A helical minibinder against a PEP-utilising enzyme mobile domain

A lone histidine sits at one edge of the binding site on this bacterial PEP-utilising enzyme mobile domain-containing protein. Beside it lies a largely helical surface of aliphatic side chains, prolines and threonines, bordered by glutamates. The structures and binding effects described here are all inferred by computation, not observed.

The target sequence is: MSGQREIGAGINVMEFAEPITGRTIFLDSPDQVLDFIMSDDVESSIVISRGGTTTFVAPALTAGVRGLMTLQGAPESHLGILSREYGIPCVMSVTFTEGVETSRGEIIPADGTLVTLDIATTPRGRVLIDDGADNG

The starting binder, 70 residues long, is: SRERSEALEAEAKEFGYKDKDEYYEGLVAIGYIAYNKQRGKFKKEGDLIEVKRNARLFARHLSFPREEFQ

Predicted starting complex, target first:
Amino acid sequence: MSGQREIGAGINVMEFAEPITGRTIFLDSPDQVLDFIMSDDVESSIVISRGGTTTFVAPALTAGVRGLMTLQGAPESHLGILSREYGIPCVMSVTFTEGVETSRGEIIPADGTLVTLDIATTPRGRVLIDDGADNG
Amino acid sequence: SRERSEALEAEAKEFGYKDKDEYYEGLVAIGYIAYNKQRGKFKKEGDLIEVKRNARLFARHLSFPREEFQ
Repeated sequence: MSGQREIGAGINVMEFAEPITGRTIFLDSPDQVLDFIMSDDVESSIVISRGGTTTFVAPALTAGVRGLMTLQGAPESHLGILSREYGIPCVMSVTFTEGVETSRGEIIPADGTLVTLDIATTPRGRVLIDDGADNG
Repeated sequence: SRERSEALEAEAKEFGYKDKDEYYEGLVAIGYIAYNKQRGKFKKEGDLIEVKRNARLFARHLSFPREEFQ
């Protein structure tokens, strides 16, 4: 049916009946956030933040991003609270099983990776990718 | 708290800001740009310096909490 596989899971902040799909972008500095909000990609992007309290990511949420994932943090952290306030799908403390390695050794999807957040229930949210793209 | 304040000062230095107060003003400016772009008011990035100078004036109109920098 879907042809999707799970590449990560974490703590879903708020339930959404329908999954959401977007391209990932890792925002790891204020300058990256500024470049991102000036781009045409904001409403189609799922932002990845290292932490749930990463201060410089918060302005991106006002720009209308498609979703948010964090590598650390819980729903009561600052970005978790803001995501609920703005109605933005958010999965926190995601552990990814495939992707690229950051300079700090974290594994995340490469920027531009098309993922789907399965967020219909709490507390577990899933991160899915289309399966079988490389068969030939 | 002191631990959070010290972490913010270190973060400010990491990203090329003088101190956490300048860092906060930079984030408010980024938030102001994001807010106005979504509403169609911001036209060109060439106005960014002016926006940063006036960011403090608009901080009260943004839901960007100052307490993150306490």

At the start, the binder's second helix lays L27, I30, I33 and A34 across a target patch that includes P30, L34, I37 and P59. From the first helix, binder F15 meets target S29, P30 and F56, while the third helix reaches target T55 and H78. This design is the first running best, and each trial is built on and compared with the running best of the moment.

Trial 1 makes the swap Q38F in the second helix, where the glutamine rests on target A63. The modelled interaction gets weaker. The ring only grazes target T62, and binder K37 stops packing against target I37 and M38, suggesting that the added bulk finds no seat in this pose.

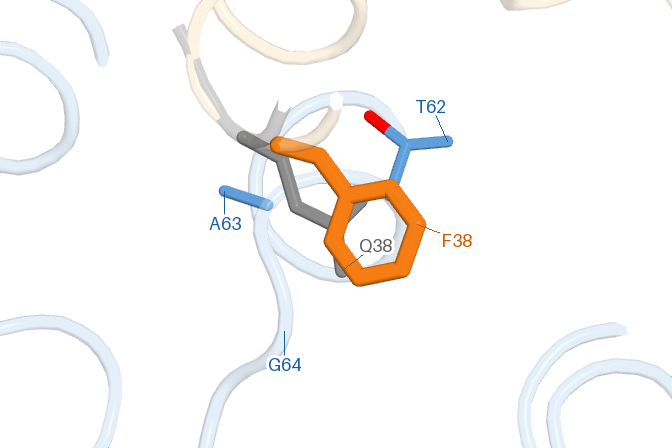
Q38F near target T62, A63 and G64, with the old side chain gray, the new one orange and target residues blue. Each close-up shows one of several predicted models, with close polar atoms joined by dashes; the discussion ignores those that don't recur across predictions.

Trial 2 pairs Q38F with F64L, replacing both the glutamine on target A63 and a third-helix ring that covers target T55, A58 and P59. The result is a predicted loss. The binder shifts, and although F38 reaches target A63, L64 has no steady partner. Since Q38F is unfavorable alone, the leucine cannot be singled out.

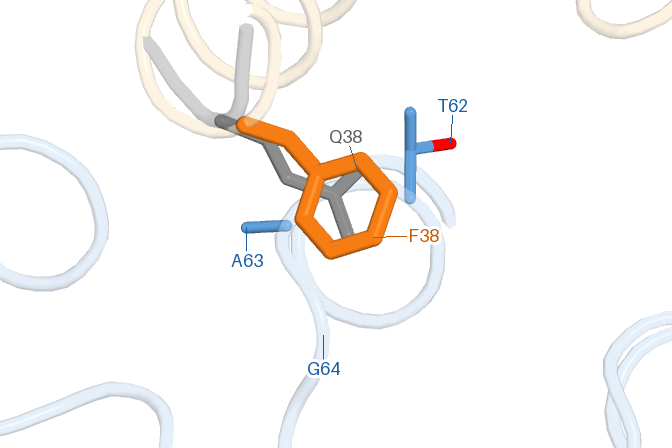
Q38F, from trial 2, beside target T62, A63 and G64.

Trial 3 combines Q38F with H61S and P65L in the third helix. Binder Q38 lies on target A63, H61 has no steady contact, and P65 brushes target H78. The modelled interaction gets much stronger, and this becomes the running best. In a shifted pose, binder F38 packs against target I37, V42 and A63, S61 against L82, and L65 against T55. Binder L57 also reaches target Y86, and R60 forms a salt bridge with target E85. A smaller side chain at 61 and the removal of a helix-disrupting proline may let the third helix settle, though their contributions cannot be separated.

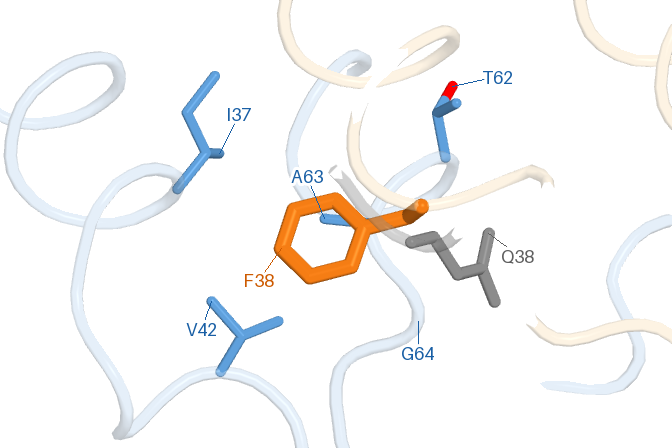
Q38F, from trial 3, among target I37, V42, T62, A63 and G64.

Trial 4 introduces L65Y and E68F. The leucine sits on target T55, while the glutamate touches target T53 and T55 and hydrogen-bonds to H78. The pair is computed to be strongly unfavorable. Neither ring finds a steady contact, so this fairly polar edge may be a poor home for two large aromatics.

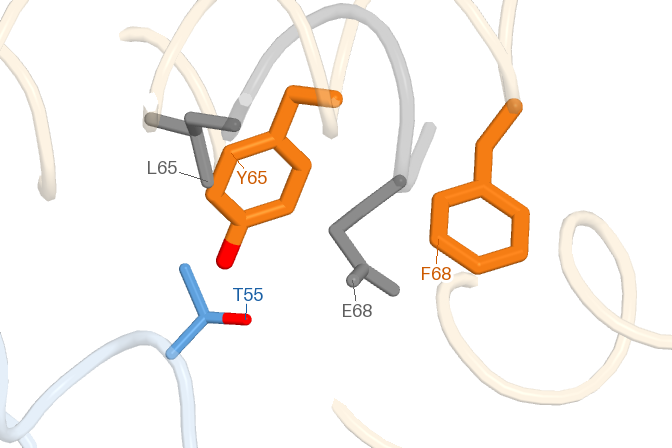
E68F and L65Y near target T55, with the old binder laid onto the new pose.

In trial 5, A34E replaces an alanine set against target I37 and P59, and F69L a ring that just reaches target T55. A large predicted loss follows, with no reliable placement of the binder. Forcing a carboxylate into a close, nonpolar contact is a plausible cause, but F69L may contribute.

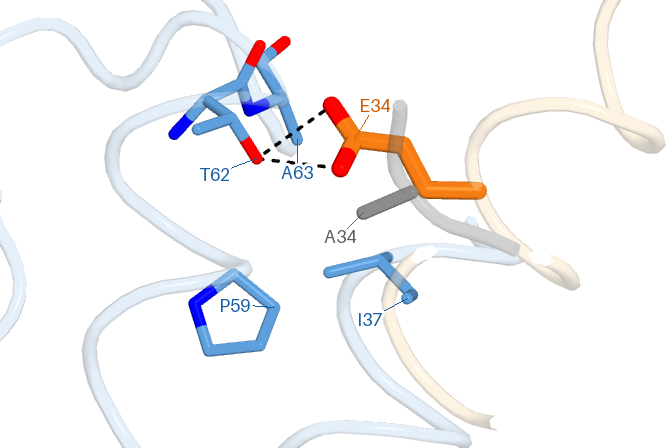
A34E with target I37, P59, T62 and A63.

Trial 6 makes the single swap L27E, at a second-helix leucine lying against target P30 and F56. The modelled interaction gets far weaker, and the binding pose is again uncertain. Proline and phenylalanine side chains offer a charge no compensation for shedding water, which probably explains the preference for leucine.

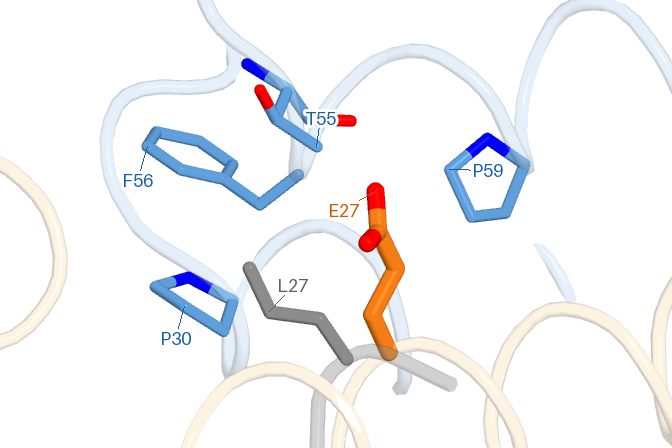
L27E with target P30, T55, F56 and P59.

Trial 7 tests F38R, exchanging the ring that contacts target I37, V42 and A63. The swap is computed to be very unfavorable. Arginine hydrogen-bonds to the backbone of target T62 and touches A63 and G64, but leaves I37 and V42. A long, charged side chain seems ill suited to this mostly nonpolar corner, even with a new hydrogen bond.

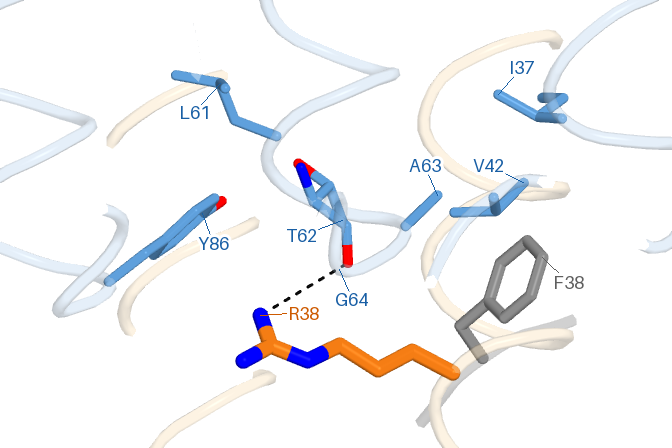
F38R amid target I37, V42, L61, T62, A63, G64 and Y86.

Trial 8 brings together Y17K, R53K and N54D. Binder Y17, in a loop, grazes target P30. In the third helix, R53 hydrogen-bonds to the backbone of target E85 and N54 lightly touches target Y86. The predicted loss is large. None of the new residues holds a contact, the pose moves, and binder L57 and R60 lose their links to target Y86 and E85. The third helix appears to lose its hold, with no single swap clearly responsible.

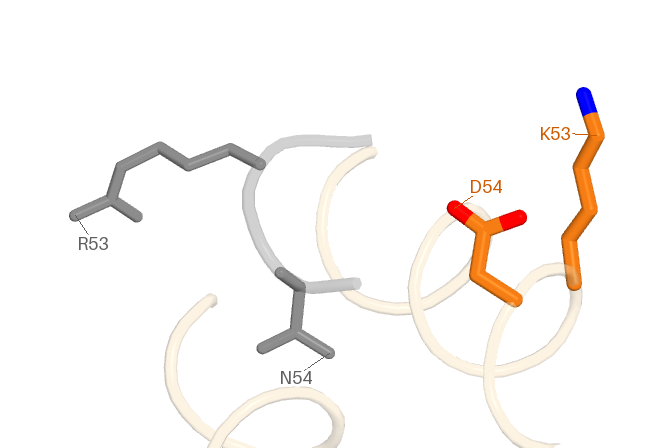
R53K and N54D with the old binder laid onto the new pose and no target residue near enough to draw.

Trial 9 couples L48E, at a third-helix position with no steady target contact, with F64L, whose ring now rests on target H78, I81 and L82. The modelled interaction gets stronger, and both swaps enter the running best. Binder E48 stays off the target, L64 keeps target H78 and L82, and R39 gains contacts with target T62 and Y86. Leucine evidently suffices at 64 in this pose, but the gain could come from either swap.

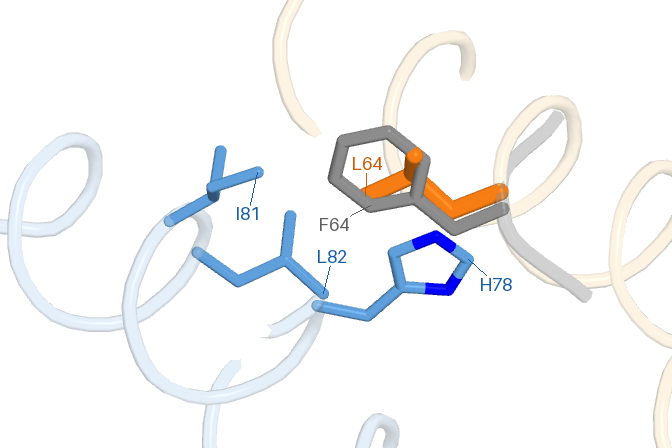
F64L against target H78, I81 and L82.

Trial 10 makes F69V, shrinking a residue that only skims target T55. This is computed to be unfavorable. Valine has no steady contact, but so little is lost that the contacts hardly explain the result. Valine's low helix propensity might play a part.

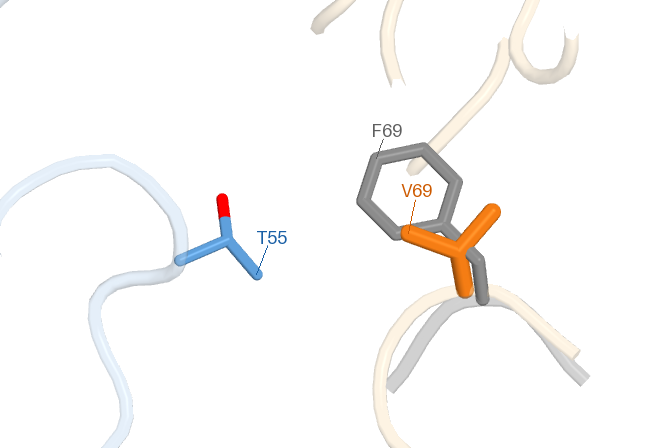
F69V near target T55.

Trial 11 trims two side chains with I33A and L64A. The isoleucine packs against target L34 and I37, and the leucine against target H78 and L82. The modelled interaction is essentially unchanged, and the running best stays. Binder A33 just grazes its former partners, while A64 keeps target H78. New polar contacts elsewhere, including a salt bridge from binder K41 to target E43, may offset the lost packing.

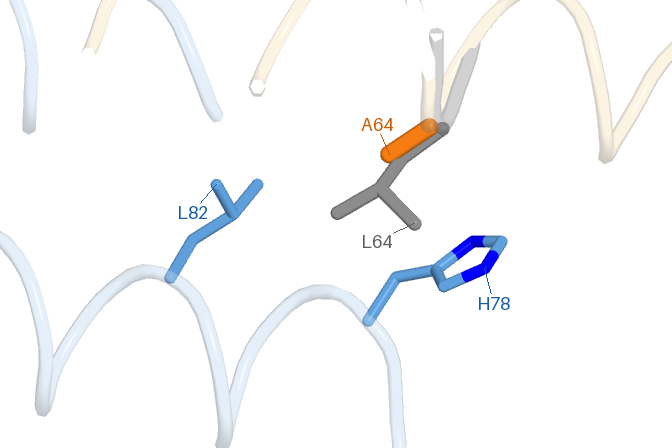
L64A beside target H78 and L82.

Trial 12 combines I30F with R53H. Binder I30 fits among target P30, L34 and P59, and R53 hydrogen-bonds to the backbone of target E85. The outcome is a large predicted loss. F30 keeps the same partners, but its binder neighbours L27, I33 and A34 each lose a contact, as though the ring props the helix away. Binder H53 has no steady contact, so either swap could be costly.

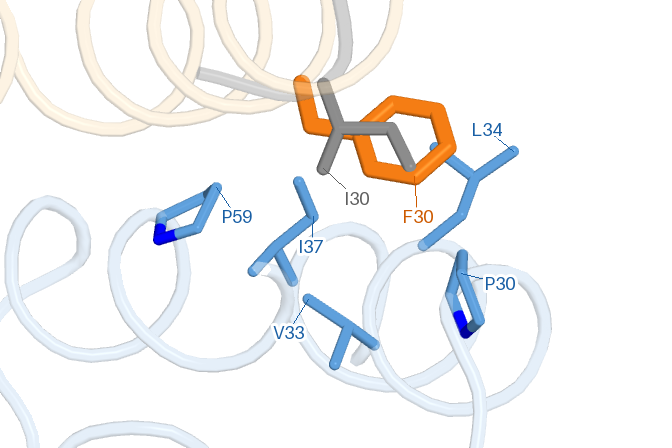
I30F among target P30, V33, L34, I37 and P59.

Trial 13 makes Y17R and E67G at residues that lightly touch target P30 and H78, respectively. The modelled interaction gets much weaker. Neither replacement contacts the target steadily, yet such marginal contacts explain little. Glycine may loosen the third helix, or the tyrosine may support the binder's own fold.

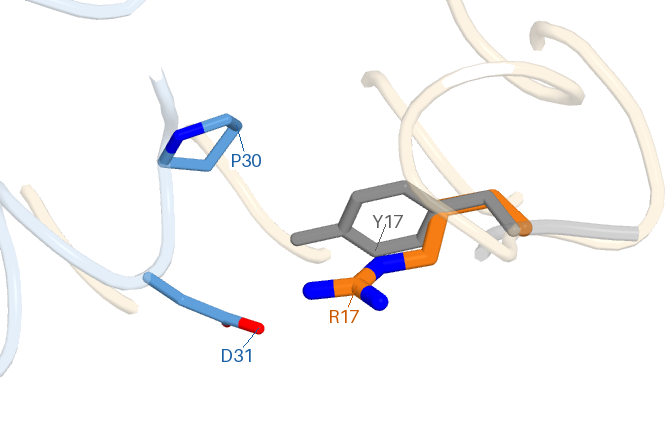
Y17R near target P30 and D31.

Trial 14 tests E68N, at the glutamate that lies against target H78 and hydrogen-bonds to it. A predicted loss results. Asparagine touches target T55 and H78 without making that bond, and binder R39 lets go of target T62. The longer, charged glutamate is probably the better partner for the histidine.

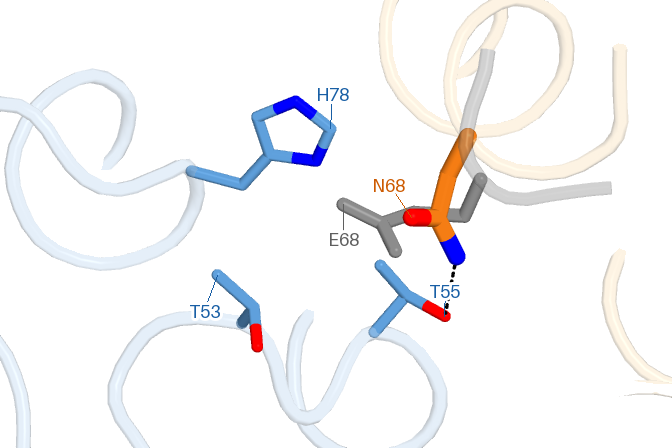
E68N with target T53, T55 and H78.

Trial 15 changes the third helix with R60Q, L64K and L65K. The arginine forms a salt bridge with target E85, L64 covers target H78 and L82, and L65 meets target T55. Together the swaps are computed to be highly unfavorable. All three positions disengage and the pose shifts, consistent with removing a charge pair while putting lysines on a nonpolar contact face.

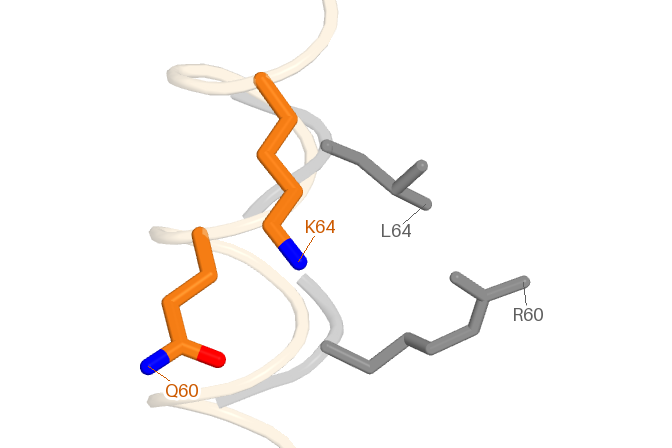
L64K and R60Q with the old binder laid onto the new pose and no target residue within drawing range.

Trial 16 makes F38I, replacing the ring on target I37, V42 and A63. It brings a predicted gain and becomes the running best. Isoleucine only brushes target E43, T62 and A63, while binder K41 forms a salt bridge with target E43 and R53 hydrogen-bonds to the backbone of target Y86. The benefit may come from a compact nonpolar residue letting other groups settle, since its own contacts are sparse.

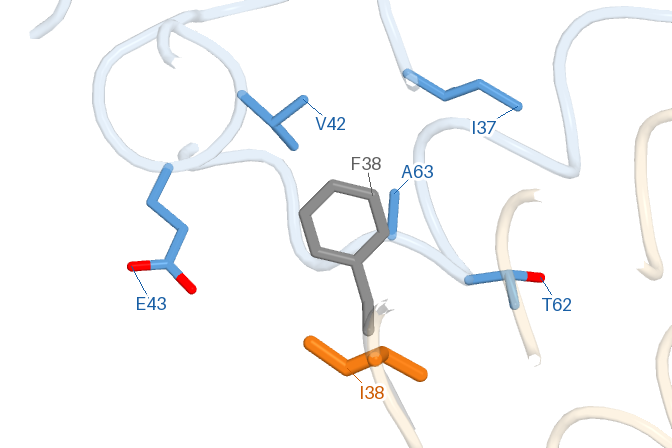
F38I near target I37, V42, E43, T62 and A63.

Trial 17 joins I33Y, S61V and F69Q. Binder I33 lies on target L34 and I37, S61 on target L82, and F69 has no steady contact. The modelled interaction gets substantially weaker. Binder Y33 moves to target I37 and M38, V61 leaves L82 for target A58 and P59, and Q69 remains unengaged. Extra bulk at 33 or 61 may disturb the fit, though the swaps are not separated.

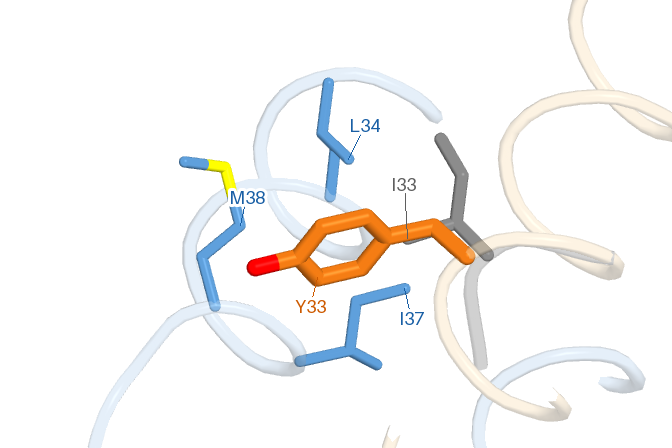
I33Y beside target L34, I37 and M38.

Trial 18 pairs R4K, at a first-helix residue with no steady contact, with R60Y, at the arginine salt-bridged to target E85. There is no clear predicted change, so the running best is retained. Binder K4 stays off the target, while Y60 spreads over target I81, L82 and E85. Broader packing apparently makes up for the missing charge pair.

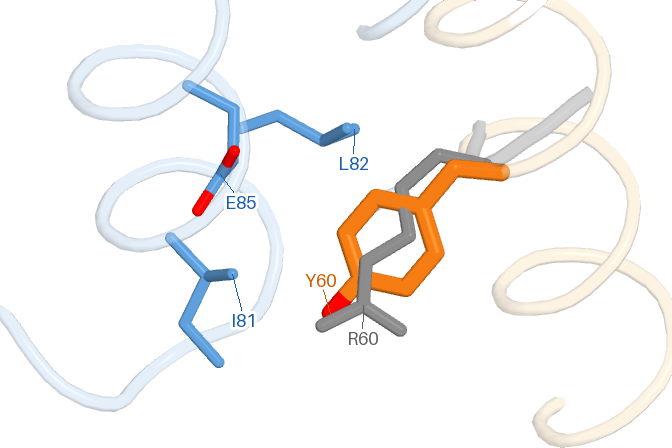
R60Y against target I81, L82 and E85.

The best design overall is that of trial 16, carrying Q38I, L48E, H61S, F64L and P65L. Its interface is modelled with confidence, and its predicted interaction is much stronger than the starting binder's.

Its sequence is: SRERSEALEAEAKEFGYKDKDEYYEGLVAIGYIAYNKIRGKFKKEGDEIEVKRNARLFARSLSLLREEFQ

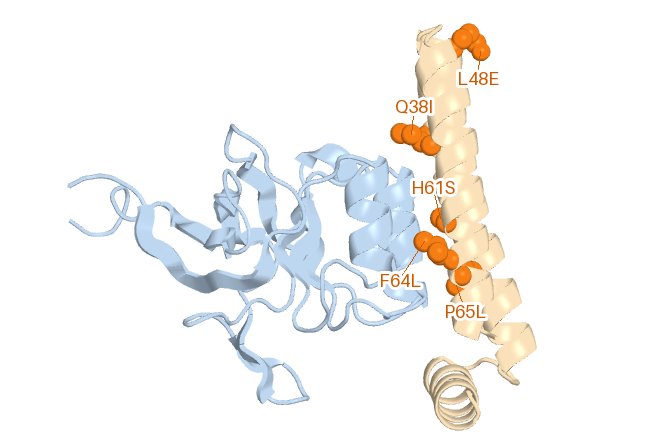
The final complex, with the target pale blue, the binder pale orange and side chains that differ from the start as orange spheres.

The predictions favor a nonpolar binder face, made of F15, L27, I30 and A34, over the target patch of P30, L34, I37, F56 and P59. Leucine at binder position 27 has the most direct support. Designs with a ring at 30 or a charge at 34 fare badly, though both include another swap. At binder position 38, isoleucine is preferred to phenylalanine, and phenylalanine to arginine, while neighbouring K37 and K41 supply polar links to the target's backbone and E43.

Along target H78, L82, E85 and Y86, the predictions favor a well-seated third helix, with binder R53 reaching the backbone, leucine at 57, a small residue at 61, and arginine or tyrosine at 60. Binder positions 33 and 64 tolerate alanine together. Glutamate is preferred to asparagine at 68, and phenylalanine to valine at 69 despite its scant contact. The changes to avoid are charges on the nonpolar contact faces, paired aromatics at binder positions 65 and 68, and probably proline or glycine late in the third helix.